# Fitting a helical minibinder to a bacterial cytochrome c

How can a helical binder grip a surface made largely of loops? This site on a bacterial class I cytochrome c mixes aromatic and aliphatic side chains with charges and exposed backbone. A binder has to cover the greasy parts without leaving buried polar groups short of partners.

The target sequence: MKRSAVWLVPWLLVGLIVGCGPTETANPPSSTPSSNKPVVVNIAAGRALFQHVCAYCHGSQGQGGVRMGAPALWGPSGVIKGSSYDNQAALAGFIQQYMPLEAVNGVNPGSLTTSQANNVAAYILQQNK

The starting minibinder: QVPLSEAQKRRIRRINRRFQLFMMELAEINKKNGGSKRVDRIIRRIYLAGNRLYDRIERRYLQ

Predicted structure:
């Protein structure tokens, strides 16, 4: 009989991995129920989020080429103007679906809300005017 | 080893730009055809893998 019971202990101690600290638990609010109506944007918030997250790869001037082969988003080599993504709904959808491709500054892939993606898209489209 | 010429470096950068546009077009096609989540996941994996490959090429040959 033998000591089988000794196992109870191990993980109790770590129940502390309240590691919640790191992740904001954030999982995904994705609460947004569907705001496919004309979208209200906050370009200043989009700029701030862009500089904090997107610029890590795309550059703070949208020039591209900083990491991961990220393309330019505006300027002479920009890939948005004239593309099928040169509009609010398509660009915001692509951003929300695919960006960032890796976690950046605590922002995980797939974690941007619809409002955040719309705000960043509006900022990028403004730079392309 | 032999350093790449500037023309060769520009060609590699153009190949990457075409890859980015290709992936964006695949994503658009999937969205217009129902937005399959499985296809989106495949697109994302290919996109991430291609970008990681370019990072290695850039650090080894374009620095």
């Amino acid at each position: 009989m033998k000591r089988s019971a000794v196992w109870l202990v191990p993980w109790l101690l770590v129940g502390l991995i309240v590691g919640c600290g790191p992740t904001e638990t954030a999982n995904p609010p994705s609460s947004t129920p569907s705001s496919n109506k004309p979208v209200v944007v906050n370009i200043a918030a989009g700029r701030a989020l862009f500089q904090h997250v997107c610029a890590y790869c795309h550059g703070s001037q949208g020039q591209g080429g900083v990491r991961m082969g990220a393309p330019a988003l505006w300027g002479p080599s920009g890939v948005i103007k004239g593309s099928s993504y040169d509009n609010q709904a398509a660009l915001a959808g692509f951003i929300q679906q695919y960006m960032p491709l890796e976690a950046v500054n605590g922002v995980n892939p797939g974690s941007l809300t619809t409002s955040q993606a719309n705000n960043v898209a509006a900022y990028i489209l403004q730079q392309n005017k | 080893q032999v350093p790449l010429s500037e023309a060769q470096k520009r060609r590699i950068r153009r190949i990457n730009r075409r890859f980015q546009l290709f992936m964006m077009e695949l994503a658009e096609i999937n969205k217009k055809n129902g937005g399959s989540k499985r296809v989106d996941r495949i697109i994302r994996r290919i996109y991430l893998a291609g970008n990681r490959l370019y990072d290695r090429i850039e650090r080894r040959y374009l620095q």

All structures and binding outcomes here are computed predictions, with no experiment behind them. Each variant is compared with its parent, the best design so far. Edited positions always belong to the 63-residue binder, and residues numbered above 63 belong to the target.

At the start, the binder's first helix runs past target G69, V79, Y85 and F94. Its second helix meets target Y98, L101 and M68.

## R17K + A27N + D40E

Does a more polar face suit the target's aromatic patch? This variant is predicted to impair binding. N27 hydrogen-bonds to target Y85, Q97 and Y98 but gives up alanine's contact with F94. E40 loses aspartate's bond to Y98, while K17 keeps the bond to the S77 backbone. The new bonds may not repay the cost of stripping water from an amide.

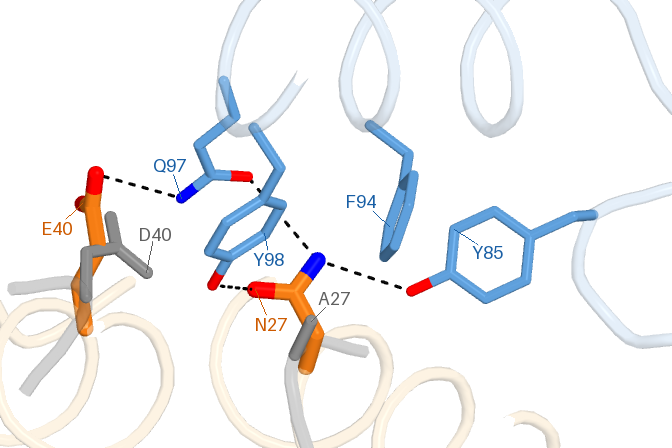
A27N and D40E beside target Y85, F94, Q97 and Y98, with old side chains gray, new ones orange and target residues blue. Only one of the repeated predictions is pictured each time, with dashes for its possible hydrogen bonds; the text goes by what most predictions agree on, which may be fewer bonds.

## K31R + Y54R

What happens with a new arginine on each helix? The result is a large predicted loss. Position 31 only grazes the target either way. Y54 rests against target G69, which R54 hardly reaches, and the binder shifts. A flat ring may cover exposed glycine backbone better than a flexible, charged chain.

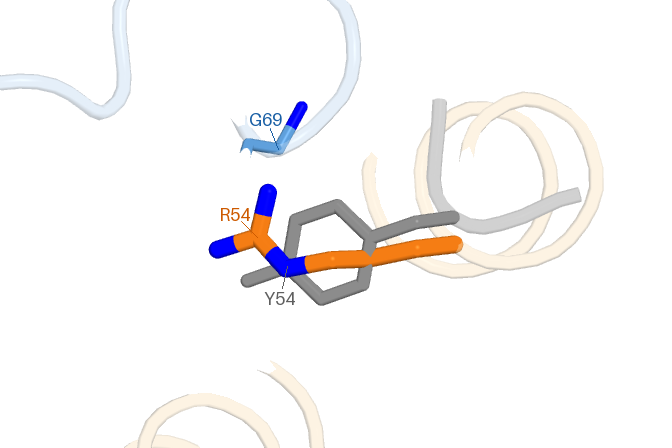
Y54R beside target G69.

## L48I + R52S + D55S

Can the second helix manage with isoleucine and two serines? This is expected to be a much weaker binder. I48 withdraws from target L101 and E102, and S52 loses the E102 salt bridge and most of its contact with M68. S55 preserves aspartate's contacts with M68, so suspicion falls mainly on the other edits.

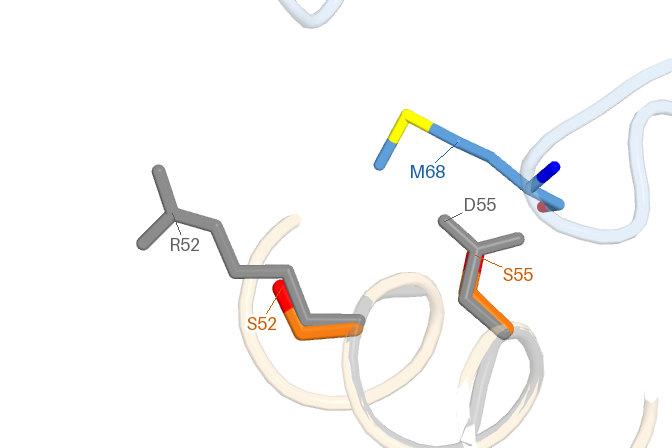
D55S and R52S near target M68, with the old binder laid onto the new pose.

## R44A + L48N

How do a shorter side chain at 44 and a polar one at 48 fare? Together they are predicted to impair binding greatly. A44 still touches target Y98 but loses P109 and the hydrogen bond to the L101 backbone. N48 only brushes L101, where leucine lay against both L101 and E102. Both edits appear to loosen the hold on this loop.

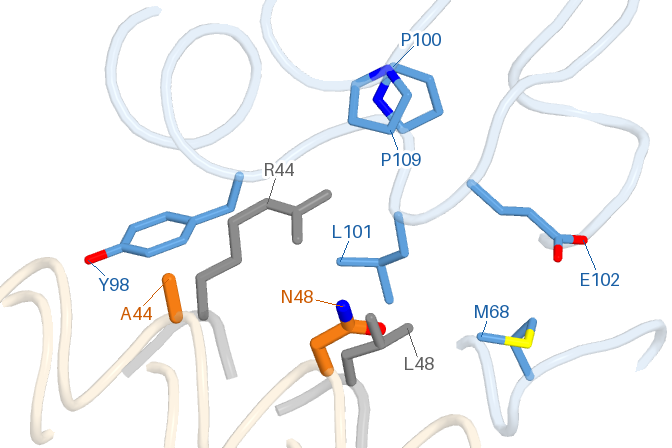
R44A and L48N near target Y98, L101, E102 and P109.

## R44L + N51R

What if arginine leaves position 44 and appears at 51? A large predicted loss follows. The binder cannot be placed reliably, so no new contacts explain it. Leucine cannot make arginine's side-chain hydrogen bonds, and R51 may crowd target M68, but both explanations are conjecture.

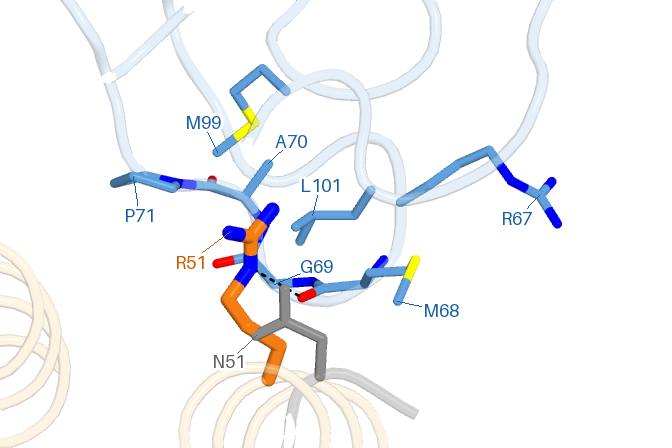
N51R with target residues including R67, M68, G69 and L101.

## D40A + Y47M + D55E

Is it worth trading away polar groups at 40 and 47 while lengthening the acid at 55? The combination is predicted to improve binding and becomes the parent. A40 exchanges hydrogen bonds to target Q97 and Y98 for packing against Y98. Flexible M47 reaches Y98 as well as L101. E55 gives up a bond to the M68 backbone but forms a salt bridge with R67. Nonpolar fit and charge pairing could both contribute, though no edit is tested alone.

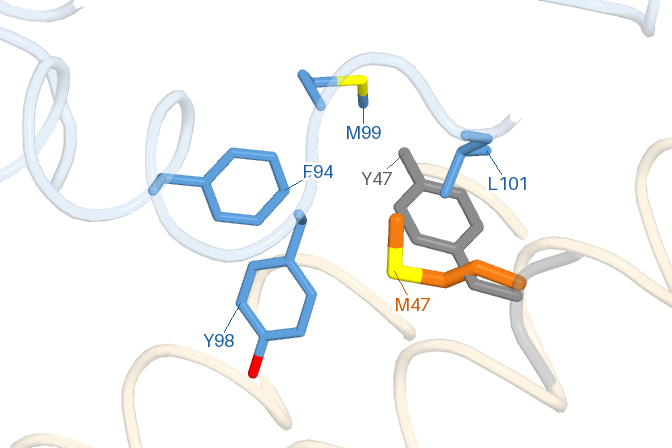
Y47M among target F94, Y98, M99 and L101.

## Q20S + E28D + E55V

Will shorter side chains serve at these positions? The variant is expected to be a weaker binder. S20 still touches target P71, but D28 loses glutamate's contact with S84. V55 stays against M68 with no charge to offer R67. These lost polar interactions plausibly account for the decline.

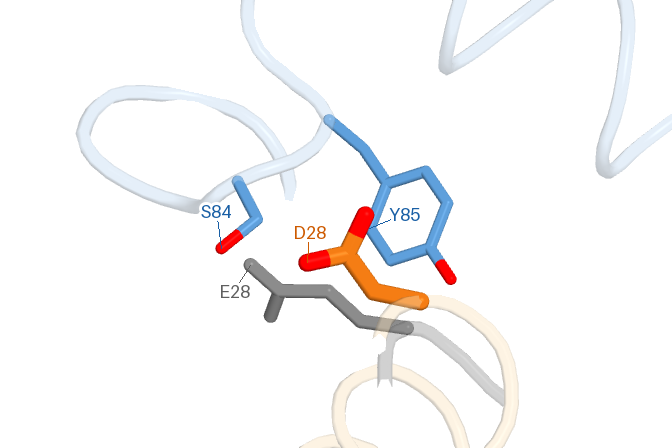
E28D beside target S84 and Y85.

## N16K + A40H + L48F

Does adding bulk make a difference? Here it brings a large predicted loss. H40 hydrogen-bonds to target Y98, and F48 reaches M68. However, K16 loses asparagine's bond to the G69 backbone, and the salt bridges to E102 and R67 disappear. The extra packing seems to come at the expense of interactions elsewhere.

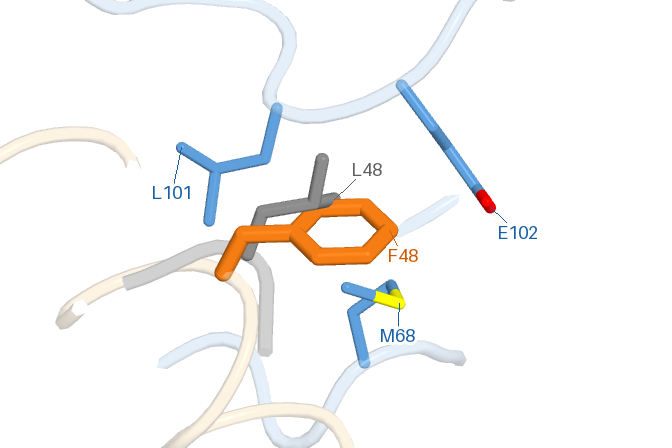
L48F among target M68, L101 and E102.

## A27V + E55Q

How much can two conservative edits matter? They are predicted to impair binding sharply. V27 touches target F94 and Y98 just as alanine does. Neutral Q55 loses the R67 salt bridge, and binder N51 loses its bond to the M68 backbone. The missing charge may matter, as may valine's awkward branching in a helix, though the contacts show no problem at 27.

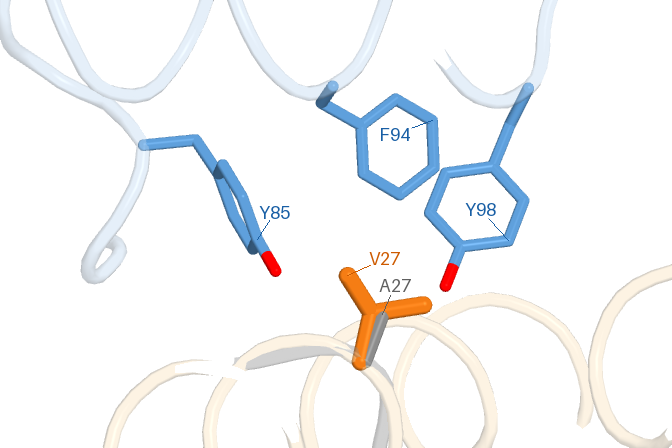
A27V near target Y85, F94 and Y98, with the old binder laid onto the new pose.

## N16V + Q20F + M24A

Could the first helix swap its amides for nonpolar groups and shorten its methionine? This variant is expected to bind far more weakly, and its placement is too uncertain to interpret. In the parent, N16 bonds to the target's G69 backbone and M24 spans V79, Y85 and F94. Valine and alanine probably cannot fill those roles.

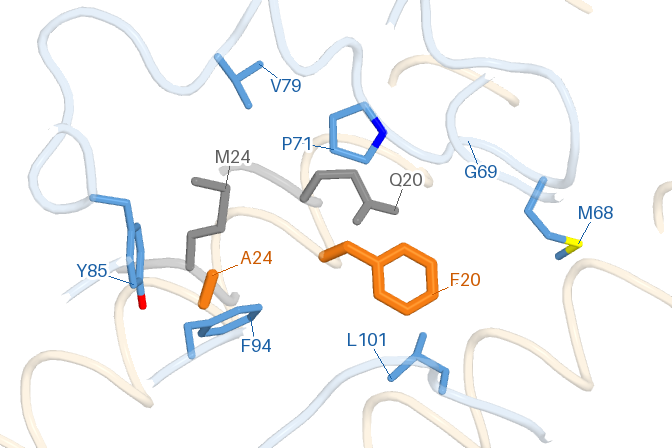
M24A and Q20F with target residues including P71, V79, Y85 and F94.

## M24F + N51L

Would a ring at 24 suit its aromatic neighbours, alongside leucine at 51? The pair gives a large predicted loss. F24 keeps target F94 but no longer packs against V79 or Y85, and L51 loses the bond to the M68 backbone. Binder N16, R17 and L21 also lose contacts, suggesting that a rigid ring seats the first helix less well than methionine.

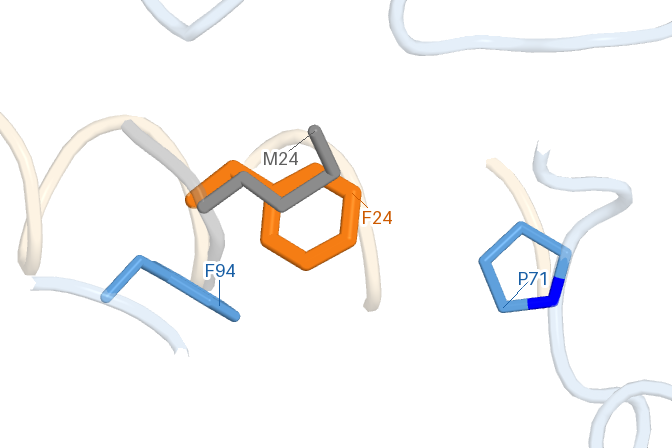
M24F near target P71 and F94, with the old binder laid onto the new pose.

## A27F + N51T

What about a ring at 27, with threonine at 51? Predicted binding falls steeply. F27 adds contacts with target Y85 and Q97, but binder M47 loses Y98, and T51 lacks the bond to the M68 backbone. The ring may compete with M47 for space. Touching more residues need not mean fitting better.

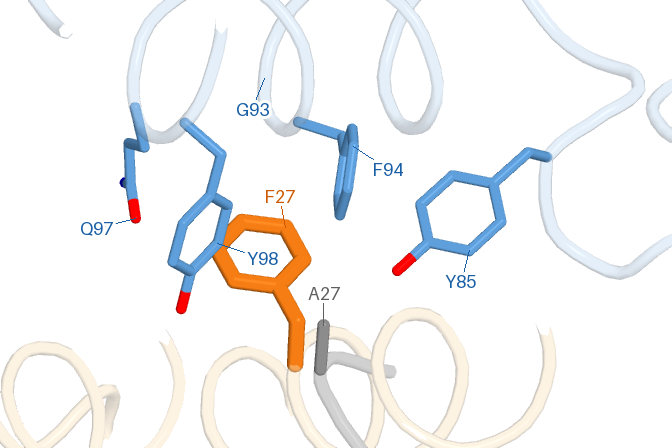
A27F among target Y85, F94, Q97 and Y98.

## R44Y + N51A

Can tyrosine stand in for arginine while 51 shrinks to alanine? This variant is expected to be a stronger binder and is carried forward as the parent. Y44 keeps the contacts with target Y98 and P109 and the bond to the L101 backbone, and now also packs against L101. A51 still touches M68 without a hydrogen bond, and binder M47 gains F94. Tyrosine may suit this loop by combining a broad face with a hydrogen-bond donor, although helix-friendly alanine could share the credit.

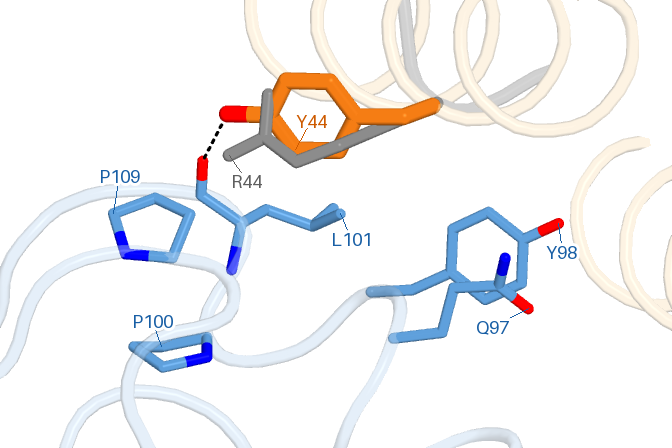
R44Y beside target Y98, L101 and P109.

## L21V + A40T

Are side chains that branch near the backbone tolerated at 21 and 40? Predicted binding is essentially unchanged, so the parent stays. V21 touches target V79 as leucine does, and T40 takes over alanine's contact with Y98. Both positions appear to allow some latitude.

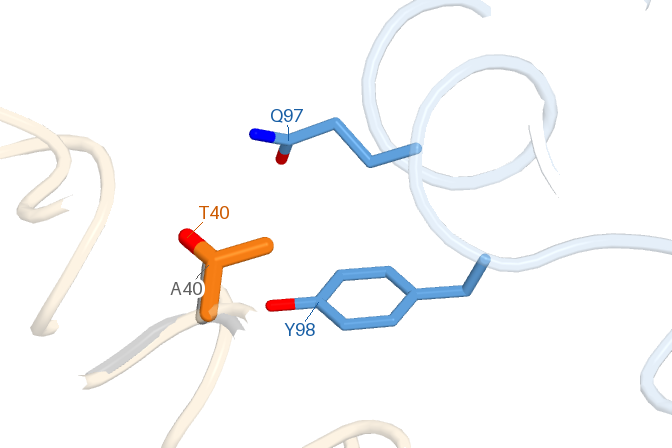
A40T beside target Q97 and Y98.

## L48Q + Y54R + E55P

How does the second helix take glutamine, arginine and proline together? The edits are predicted to impair binding severely. Q48 and R54 bond to the target backbone at L101 and M68, respectively, but leucine's packing and the R67 salt bridge vanish, and the binder shifts. Proline, lacking a backbone NH, may also distort the helix.

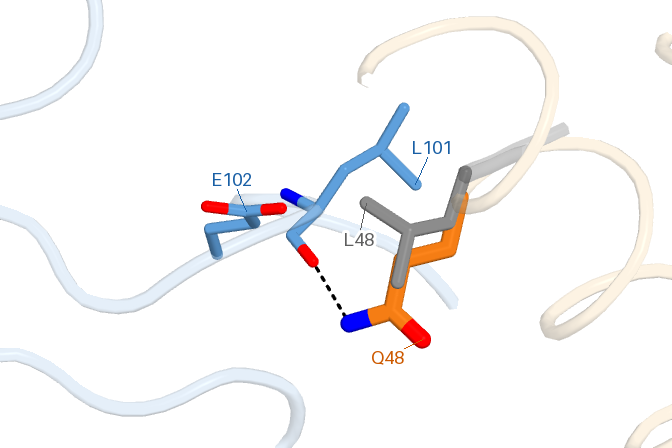
L48Q near target L101 and E102, with the old binder laid onto the new pose.

## E28R + A40S

Does reversing the charge at 28 matter, with serine at 40? The prediction is about level, and neither edit is kept. R28 preserves the packing against target S84 and Y85 and adds a bond to the S84 backbone. S40 trades contact with Y98 for a bond to Q97. Reach may matter more than charge at 28, consistent with the predicted loss in the variant carrying the shorter D28.

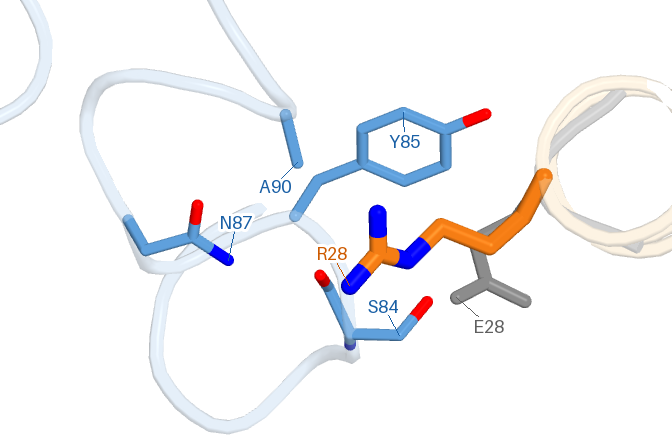
E28R near target S84, Y85, N87 and A90.

## The resulting design

The best design overall carries D40A + R44Y + Y47M + N51A + D55E. It is expected to be a stronger binder than the starting design, and its interface is modelled with confidence.

Its sequence: QVPLSEAQKRRIRRINRRFQLFMMELAEINKKNGGSKRVARIIYRIMLAGARLYERIERRYLQ

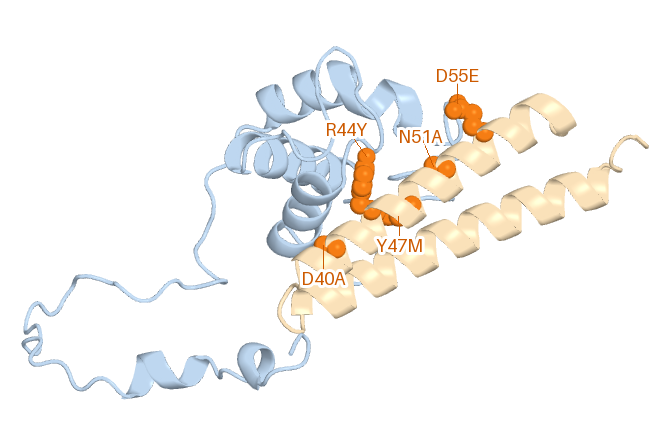
The final complex, with the target pale blue, the binder pale orange and side chains that differ from the start as orange spheres.

## What this target wants

Because the edits came in groups, preferences at single positions remain inferences. At the centre, the predictions favor flexible methionines at binder positions 24 and 47 and a small alanine at 27, together covering target V79, Y85, F94, Y98 and L101. Beside them, they favor leucine at 48 and a residue at 44, such as tyrosine, that both packs broadly and bonds to the L101 backbone.

Around this core, the favored design pairs binder R52 with target E102 and binder E55 with target R67. Binder N16 and R17 bond to loop backbone, Y54 covers target G69, and alanine suffices at 51. Position 40 accepts alanine, serine or threonine, 21 accepts leucine or valine, and 28 takes a long side chain of either charge.

The predictions argue against enlarging 27, placing rings at 24 or 48, making 48 polar, putting arginine at 54 or sacrificing the salt bridges.